Interviewer: The target is a MutT/nudix family protein from Symbiobacterium thermophilum. The site is a stretch of beta strands with neighbouring loops and helices, and the binder is a nanobody.

Target sequence: MTPPDEPALRETRIGAYGICICDDRILVVRKAKGPYKGLYDLPGGGVEFGESPTETVAREFLEEAGVAVEVKELVGSFSLVSVFPADSGTHLVELHHLGFLYRVNLAAPAPIKEDPDGRDSLGSVWLPLRDASPDKLSPLAREGLQCISSQGSGISLRRRAQ

Starting nanobody: QVQLVESGGGLVQAGGSLRLSCAASESISNDFMLGWFRQAPGPEREFVATIMWIGGDTYYRNSVKGRFTISRDNAKNTVYLQMNNMKPEDTAVYYCAAYNPVYPSENPKLSYWGQGTQVTVSS

The predicted pose of the binder on its target:
């Protein structure tokens, strides 16, 4: 016998994210809060009203990493449900996160936005691909790298989407 | 199917301690979260504490921080909740759960729940 289901806040969010690889490093951002705090995520975010997904990616790279990008081909889509404790500590949240994954290139060589004080909620880093193990990556970043690996990029991760 | 069995519930005086155990029937995937939820009379079950299987990060409801500690013993497929300085408002049925925190939307949510164990804190 299973107990009654817990109440859950169910939400759907549509996002767009970019995979920017240069010199065997991937441009990622650190999660400052939420269920994936401390993990590396792809730059990107929610698609705003009236925005195309490619405009979302370009905007978010500038905001989160401080760099202008050329958004290239769509490399995949994702549809994930994340289950995490609400900030109130009273129930679980079910977030259905779906969206688009693009390959992106830097528009020009540029330094990325980092948090030199160590207290900024967001910061970016060039993470060597050899160091991009699943335990360091958000679920979305794992999905993105699997998309690249399945396209024969030569990148191999120990975990795959099922 | 993973089965979860809670033990360690009972009656305790305010200020006392109890330790709950939750034994899993088989190894739990590294991608699962394990945790404790509780239900006082009413329809809603509330989050108490969870631990990520990978990395071991812990999360607590605010009202139990500093009093309760969640831990695990991977060799015994067991998760524990040490409850100290208990208060009458901690009275509830406590449920152990294991669930996949992220899954492709085309897959079913996987969650396993124990039968529950009663904890009663008297004044």
């Amino acid at each position: 016998m299973t107990p009654p289901d817990e109440p859950a806040l169910r939400e759907t969010r549509i996002g767009a994210y970019g995979i920017c690889i240069c010199d065997d490093r991937i441009l990622v951002v650190r999660k400052a809060k939420g269920p994936y705090k401390g993990l590396y995520d792809l730059p990107g975010g929610g698609v705003e009203f009236g925005e195309s997904p490619t405009e979302t990616v370009a905007r978010e790279f500038l905001e989160e990493a401080g760099v202008a990008v050329e958004v290239k081909e769509l490399v995949g889509s994702f549809s994930l449900v994340s289950v995490f404790p609400a900030d109130s500590g009273t129930h679980l949240v079910e977030l259905h996160h779906l969206g688009f994954l693009y390959r992106v290139n830097l528009a020009a060589p540029a330094p990325i936005k980092e948090d030199p004080d160590g207290r900024d909620s967001l910061g970016s880093v060039w993470l060597p691909l050899r160091d991009a193990s699943p335990d360091k990556l958000s679920p979305l970043a794992r999905e993105g790298l699997q998309c690249i690996s399945s396209q024969g990029s030569g990148i191999s991760l120990r975990r795959r989407a099922q | 199917q993973v089965q979860l069995v809670e033990s360690g519930g009972g009656l305790v005086q305010a200020g006392g301690s109890l330790r709950l155990s939750c034994a899993a029937s088989e190894s739990i995937s590294n991608d699962f979260m394990l945790g404790w939820f509780r239900q006082a009379p009413g329809p809603e079950r509330e989050f108490v504490a969870t631990i990520m299987w990978i990395g071991g990060d812990t999360y607590y409801r605010n009202s139990v921080k500093g009093r309760f500690t969640i831990s695990r013993d991977n060799a015994k497929n067991t998760v524990y909740l040490q409850m100290n300085n208990m208060k009458p408002e901690d009275t509830a049925v406590y449920y152990c759960a294991a669930y996949n925190p992220v899954y492709p939307s085309e897959n079913p949510k996987l969650s396993y729940w124990g039968q529950g164990t009663q904890v009663t804190v008297s004044s």

How should we read the comparisons?

Designer: Structures and outcomes alike are computed, and no experiment supports them. Each mutant is compared with the template, the best design so far. Residues are numbered sequentially along each chain, without an antibody scheme.

Interviewer: What does Y59G do in CDR2?

Designer: It is predicted to strengthen binding and enters the template. Tyr59 only grazes the target's Pro35, and glycine only grazes its Pro85. Elsewhere, framework residues Gln39 and Arg45 gain contacts with the target's N-terminal tail. Removing the ring may let the nanobody settle differently.

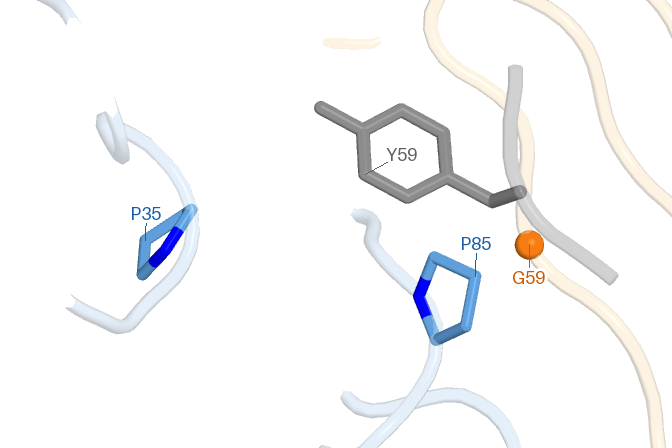
Y59G beside target Pro35 and Pro85, with the old side chain gray, the new residue orange and the target blue. These views use one predicted model apiece and draw its polar contacts as dashes; only those that persist from model to model count as bonds in the text.

Interviewer: And S105D, in CDR3?

Designer: A large predicted loss. Ser105 hydrogen-bonds to the target's Ser79, including backbone to backbone, and rests against its His96. Aspartate keeps all this and adds a bond to His96, so these contacts don't explain the loss.

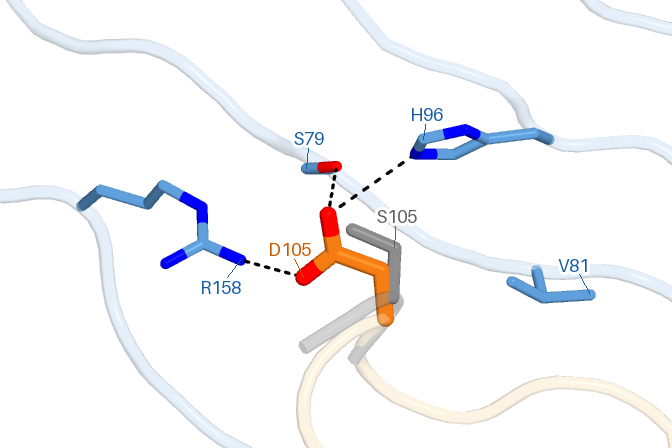
S105D with target Ser79, Val81, His96 and Arg158.

Interviewer: What about V102Y with S105V, both in CDR3?

Designer: The pair scores below the template. Val102 lies against the target's Leu80 and Pro139, while tyrosine gives up Leu80 and hydrogen-bonds to its Arg142. Valine at 105 keeps the backbone bond to target Ser79 but has no hydroxyl to offer. Some tail contacts also go, and either mutation could be responsible.

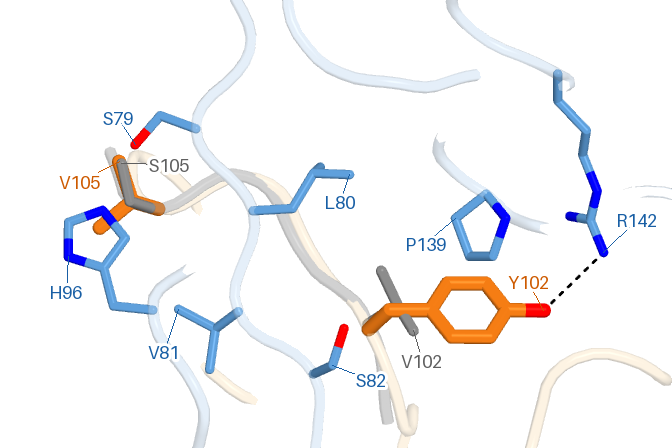
V102Y and S105V among target Ser79, Leu80, Pro139 and Arg142.

Interviewer: How do N100D and K109R fare in the same loop?

Designer: Together they are predicted to be neutral, so neither is kept. Asn100 has no steady partner, whereas aspartate forms a salt bridge with the target's Arg160. Lys109 pairs with target Glu6 and Glu94, and arginine keeps Glu6, loses Glu94 and touches Val83. The gains and losses may cancel.

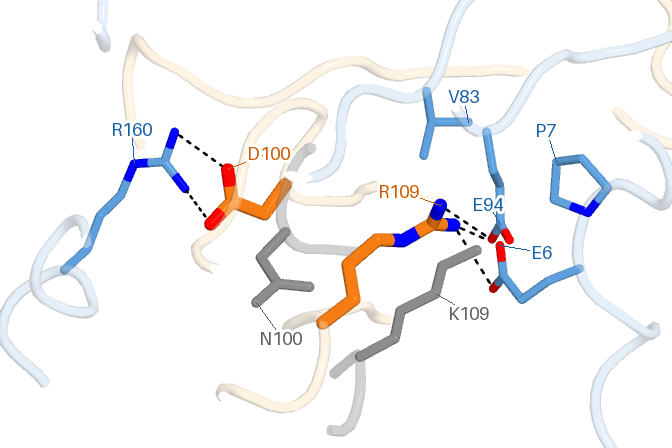
N100D and K109R with target Glu6, Val83, Glu94 and Arg160.

Interviewer: What happens with V102K?

Designer: It is expected to hurt badly. The mutant cannot be placed reliably on the target, so its contacts are unknown. A charged side chain probably suits poorly the nonpolar patch that valine covers, target Leu80 and Pro139.

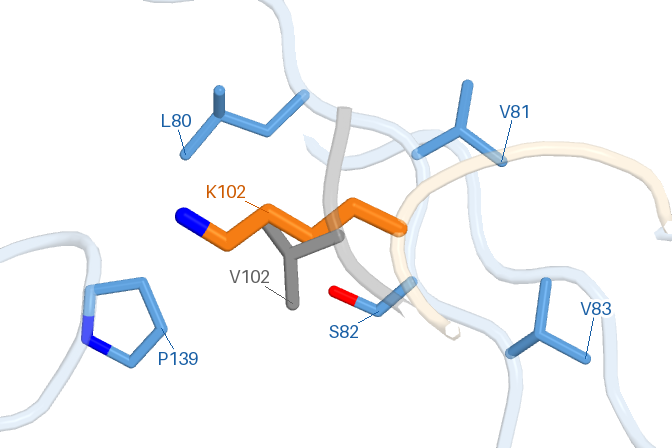
V102K laid onto the template's pose, near target Leu80, Ser82 and Pro139.

Interviewer: And its neighbour, P101T?

Designer: It scores level with the template and is not carried forward. Proline and threonine both hydrogen-bond to the target's Val83 through the backbone, so that bond appears not to need the ring. The binder's Arg45 loses some tail contacts.

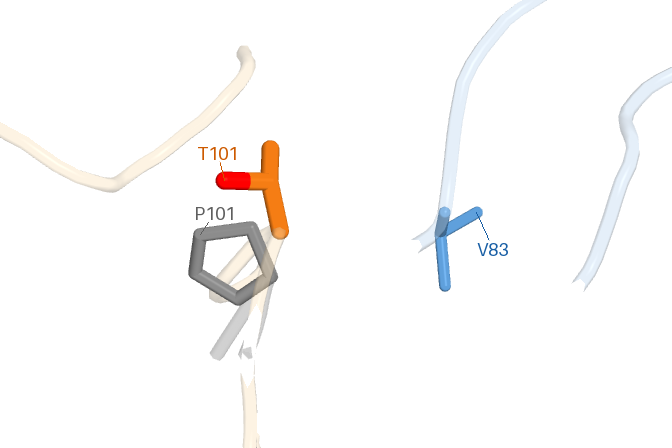
P101T beside target Val83.

Interviewer: What does S105N do?

Designer: It is predicted to weaken binding greatly. Asparagine still hydrogen-bonds to the target's Ser79 and touches its His96, but serine's backbone pairing with Ser79 is gone. That may contribute, although aspartate keeps the pairing and also fares badly.

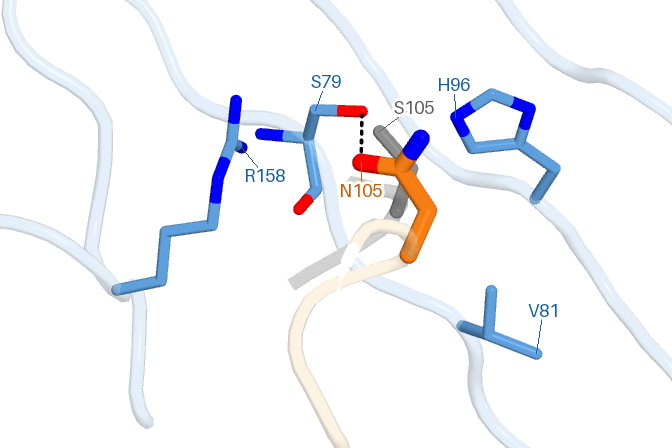
S105N with target Ser79, Val81 and His96.

Interviewer: How about Y103M, also in CDR3?

Designer: This mutant scores far below the template. Tyr103 pairs its backbone with the target's Val81 and lies against that residue. With methionine, no trustworthy placement emerges. The rigid ring may help hold the loop along the strand in a way a flexible chain cannot.

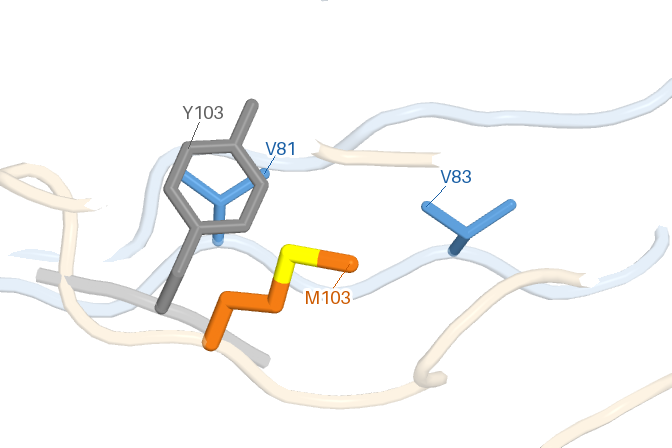
Y103M near target Val81 and Val83.

Interviewer: What about G55N in CDR2, together with V102T?

Designer: A large predicted gain, and both join the template. Gly55 has no lasting contact, while asparagine hydrogen-bonds to the backbone of the target's Pro35 and Lys37. Threonine is shaped like valine and stays against target Leu80 and Pro139, but adds hydrogen bonds to Tyr36 and Ser82. The binder's Arg45 also pairs its backbone with the tail at Pro4 and Glu6. Both mutations add polar contacts, and this comparison cannot divide the credit.

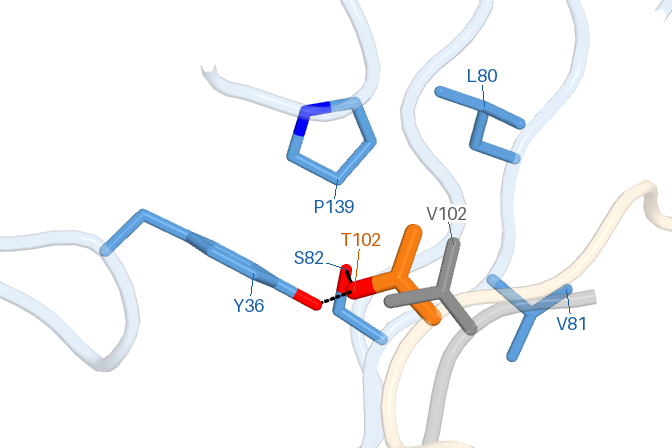
V102T among target Tyr36, Leu80, Ser82 and Pro139.

Interviewer: And Y99F with T102Y, in CDR3?

Designer: The combination is predicted to be deleterious. Phenylalanine sits closer against the target's Val83 than Tyr99 does. Tyr102 keeps the nonpolar contacts and bonds to target Tyr36 through its own backbone, but loses the bond to Ser82. The binder's Arg45 also loses its backbone pairing with the tail. These lost bonds may matter, though neither mutation is tested alone.

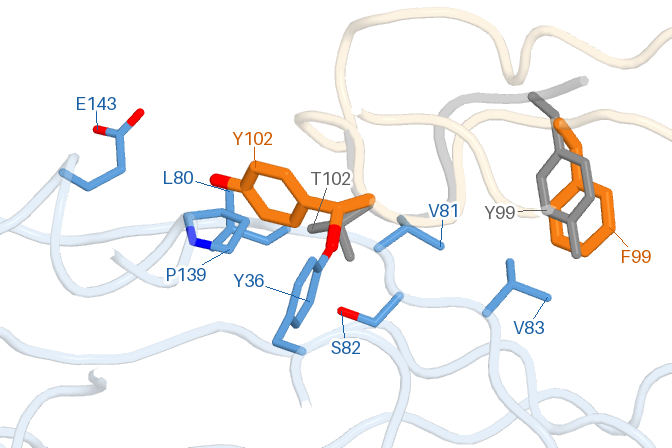
Y99F and T102Y with target Tyr36, Leu80, Ser82, Val83 and Pro139.

Interviewer: What comes of D31E in CDR1, plus S105H?

Designer: There is no clear predicted change, and the template stays. Asp31 forms a salt bridge with the target's Arg142, which glutamate only brushes. Histidine preserves serine's contacts with target Ser79 and His96, so size alone seems not to explain the other results at 105.

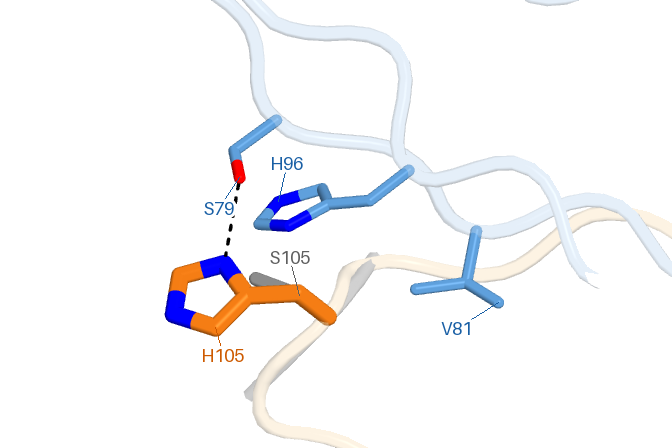
S105H beside target Ser79, Val81 and His96.

Interviewer: And K109R on its own?

Designer: It is predicted to be neutral and is left out. In this template Lys109 merely skims the target's Val83. Arginine makes fuller contact there, apparently to little effect.

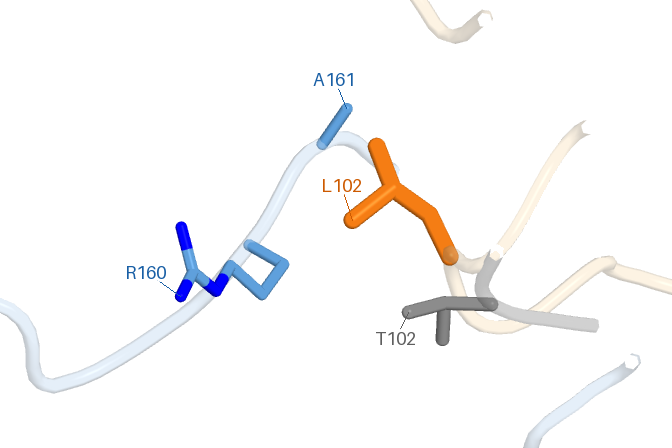
Y99D's companion mutation, T102L, with the old binder laid onto the new pose and target Arg160 and Ala161 drawn.

Interviewer: That mutant, Y99D with T102L, precedes K109R in the series, on the same template. How does it fare?

Designer: A large predicted loss. Aspartate, like Tyr99, hardly reaches the target's Val83. Leucine loses threonine's bonds and packing and only grazes target Val81, while the nanobody shifts and sheds tail contacts. Either the new charge or the longer side chain could be the cause. K109R, which follows it, instead adds framework contacts with the target's Pro3 and Asp5, though with no predicted benefit.

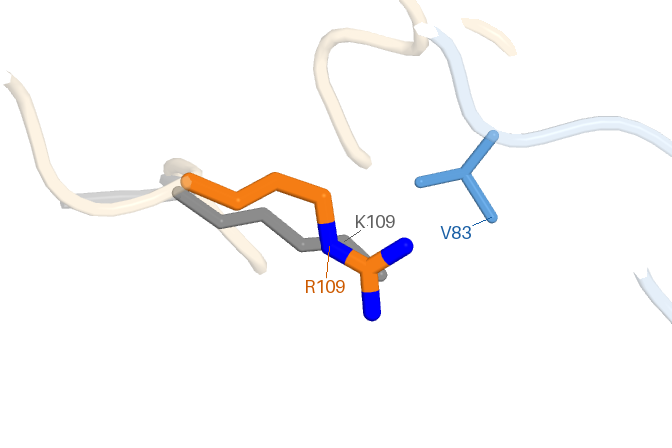
K109R beside target Val83.

Interviewer: What does P101A do?

Designer: It is expected to help, and it enters the template. The backbone bond to the target's Val83 persists, while the binder's Tyr99 now presses against Val83 and its Phe37 regains contact with target Leu92. Since threonine here is neutral on an earlier template, simply removing proline may not be enough. Alanine's small size might let its neighbours settle closer.

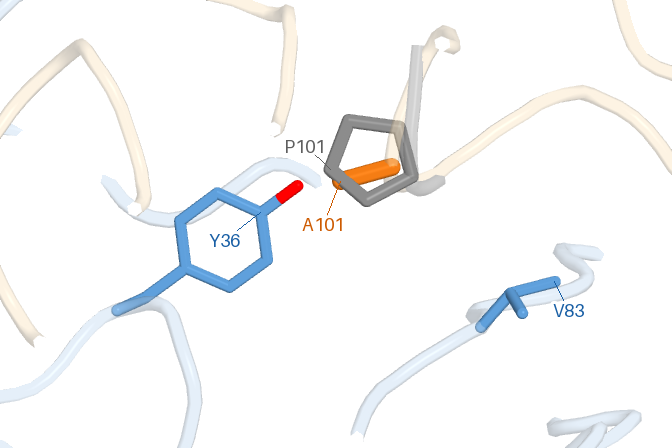
P101A with target Tyr36 and Val83.

Interviewer: And Y99W?

Designer: It scores about even with the template, so tyrosine stays. Both rings lie against the target's Val83 and hydrogen-bond to its backbone, which suggests that either can do this job.

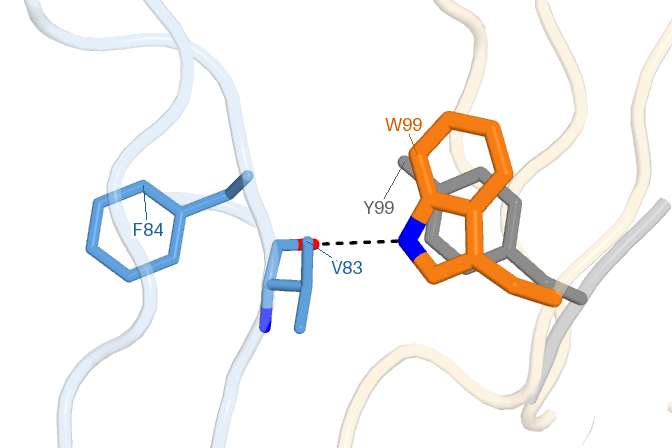
Y99W beside target Val83 and Phe84.

Interviewer: What about T102I?

Designer: It is predicted to weaken binding. Isoleucine still touches the target's Tyr36, Leu80 and Pro139, but the hydrogen bonds to Tyr36 and Ser82 disappear. Because this is a single mutation, it points to threonine's hydroxyl as useful, although the extra bulk may also count.

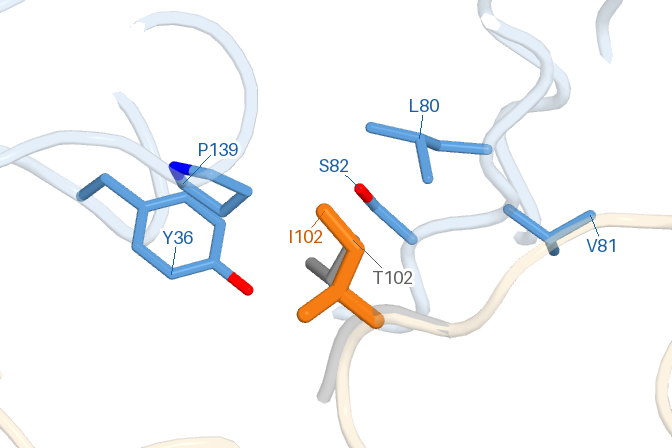
T102I among target Tyr36, Leu80, Ser82 and Pro139.

Interviewer: Which design comes out best overall?

Designer: The one carrying G55N, Y59G, P101A and V102T, which scores far above the start.

Its sequence is: QVQLVESGGGLVQAGGSLRLSCAASESISNDFMLGWFRQAPGPEREFVATIMWINGDTGYRNSVKGRFTISRDNAKNTVYLQMNNMKPEDTAVYYCAAYNATYPSENPKLSYWGQGTQVTVSS

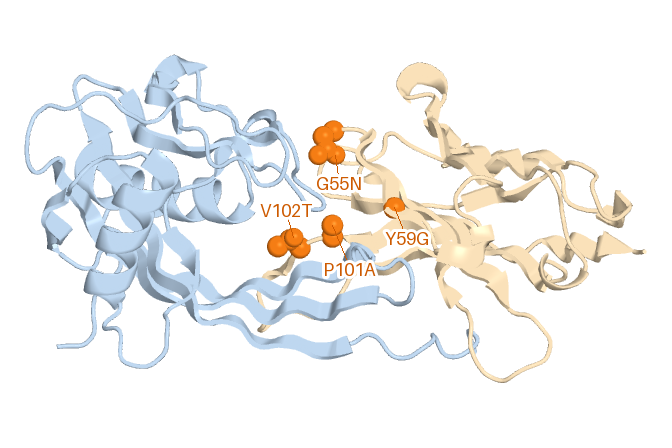
The final complex, with the target pale blue, the binder pale orange and the side chains that differ from the start as orange spheres.

Interviewer: So what does this target want from a binder?

Designer: The predictions favor a CDR3 that runs along the target's strand, with binder positions 101, 103 and 105 pairing backbone to backbone with Val83, Val81 and Ser79. They favor alanine at 101, tyrosine at 103 and serine at 105, where histidine also seems tolerated. Position 102 does best with threonine, which is compact, covers the nonpolar patch and bonds to the hydroxyl-bearing residues beside it. Position 99 accepts tyrosine or tryptophan.

Around that core, the favored design has Asn55 reaching the backbone of a target loop, glycine at 59, Asp31 paired with target Arg142, and framework Arg45 holding the N-terminal tail.

The predictions argue against lysine or isoleucine at 102, methionine at 103, and aspartate or asparagine at 105. Tyrosine or leucine at 102 and aspartate at 99 are suspect too, though they appear only in double mutants. An added salt bridge or hydrogen bond does not by itself promise a predicted gain.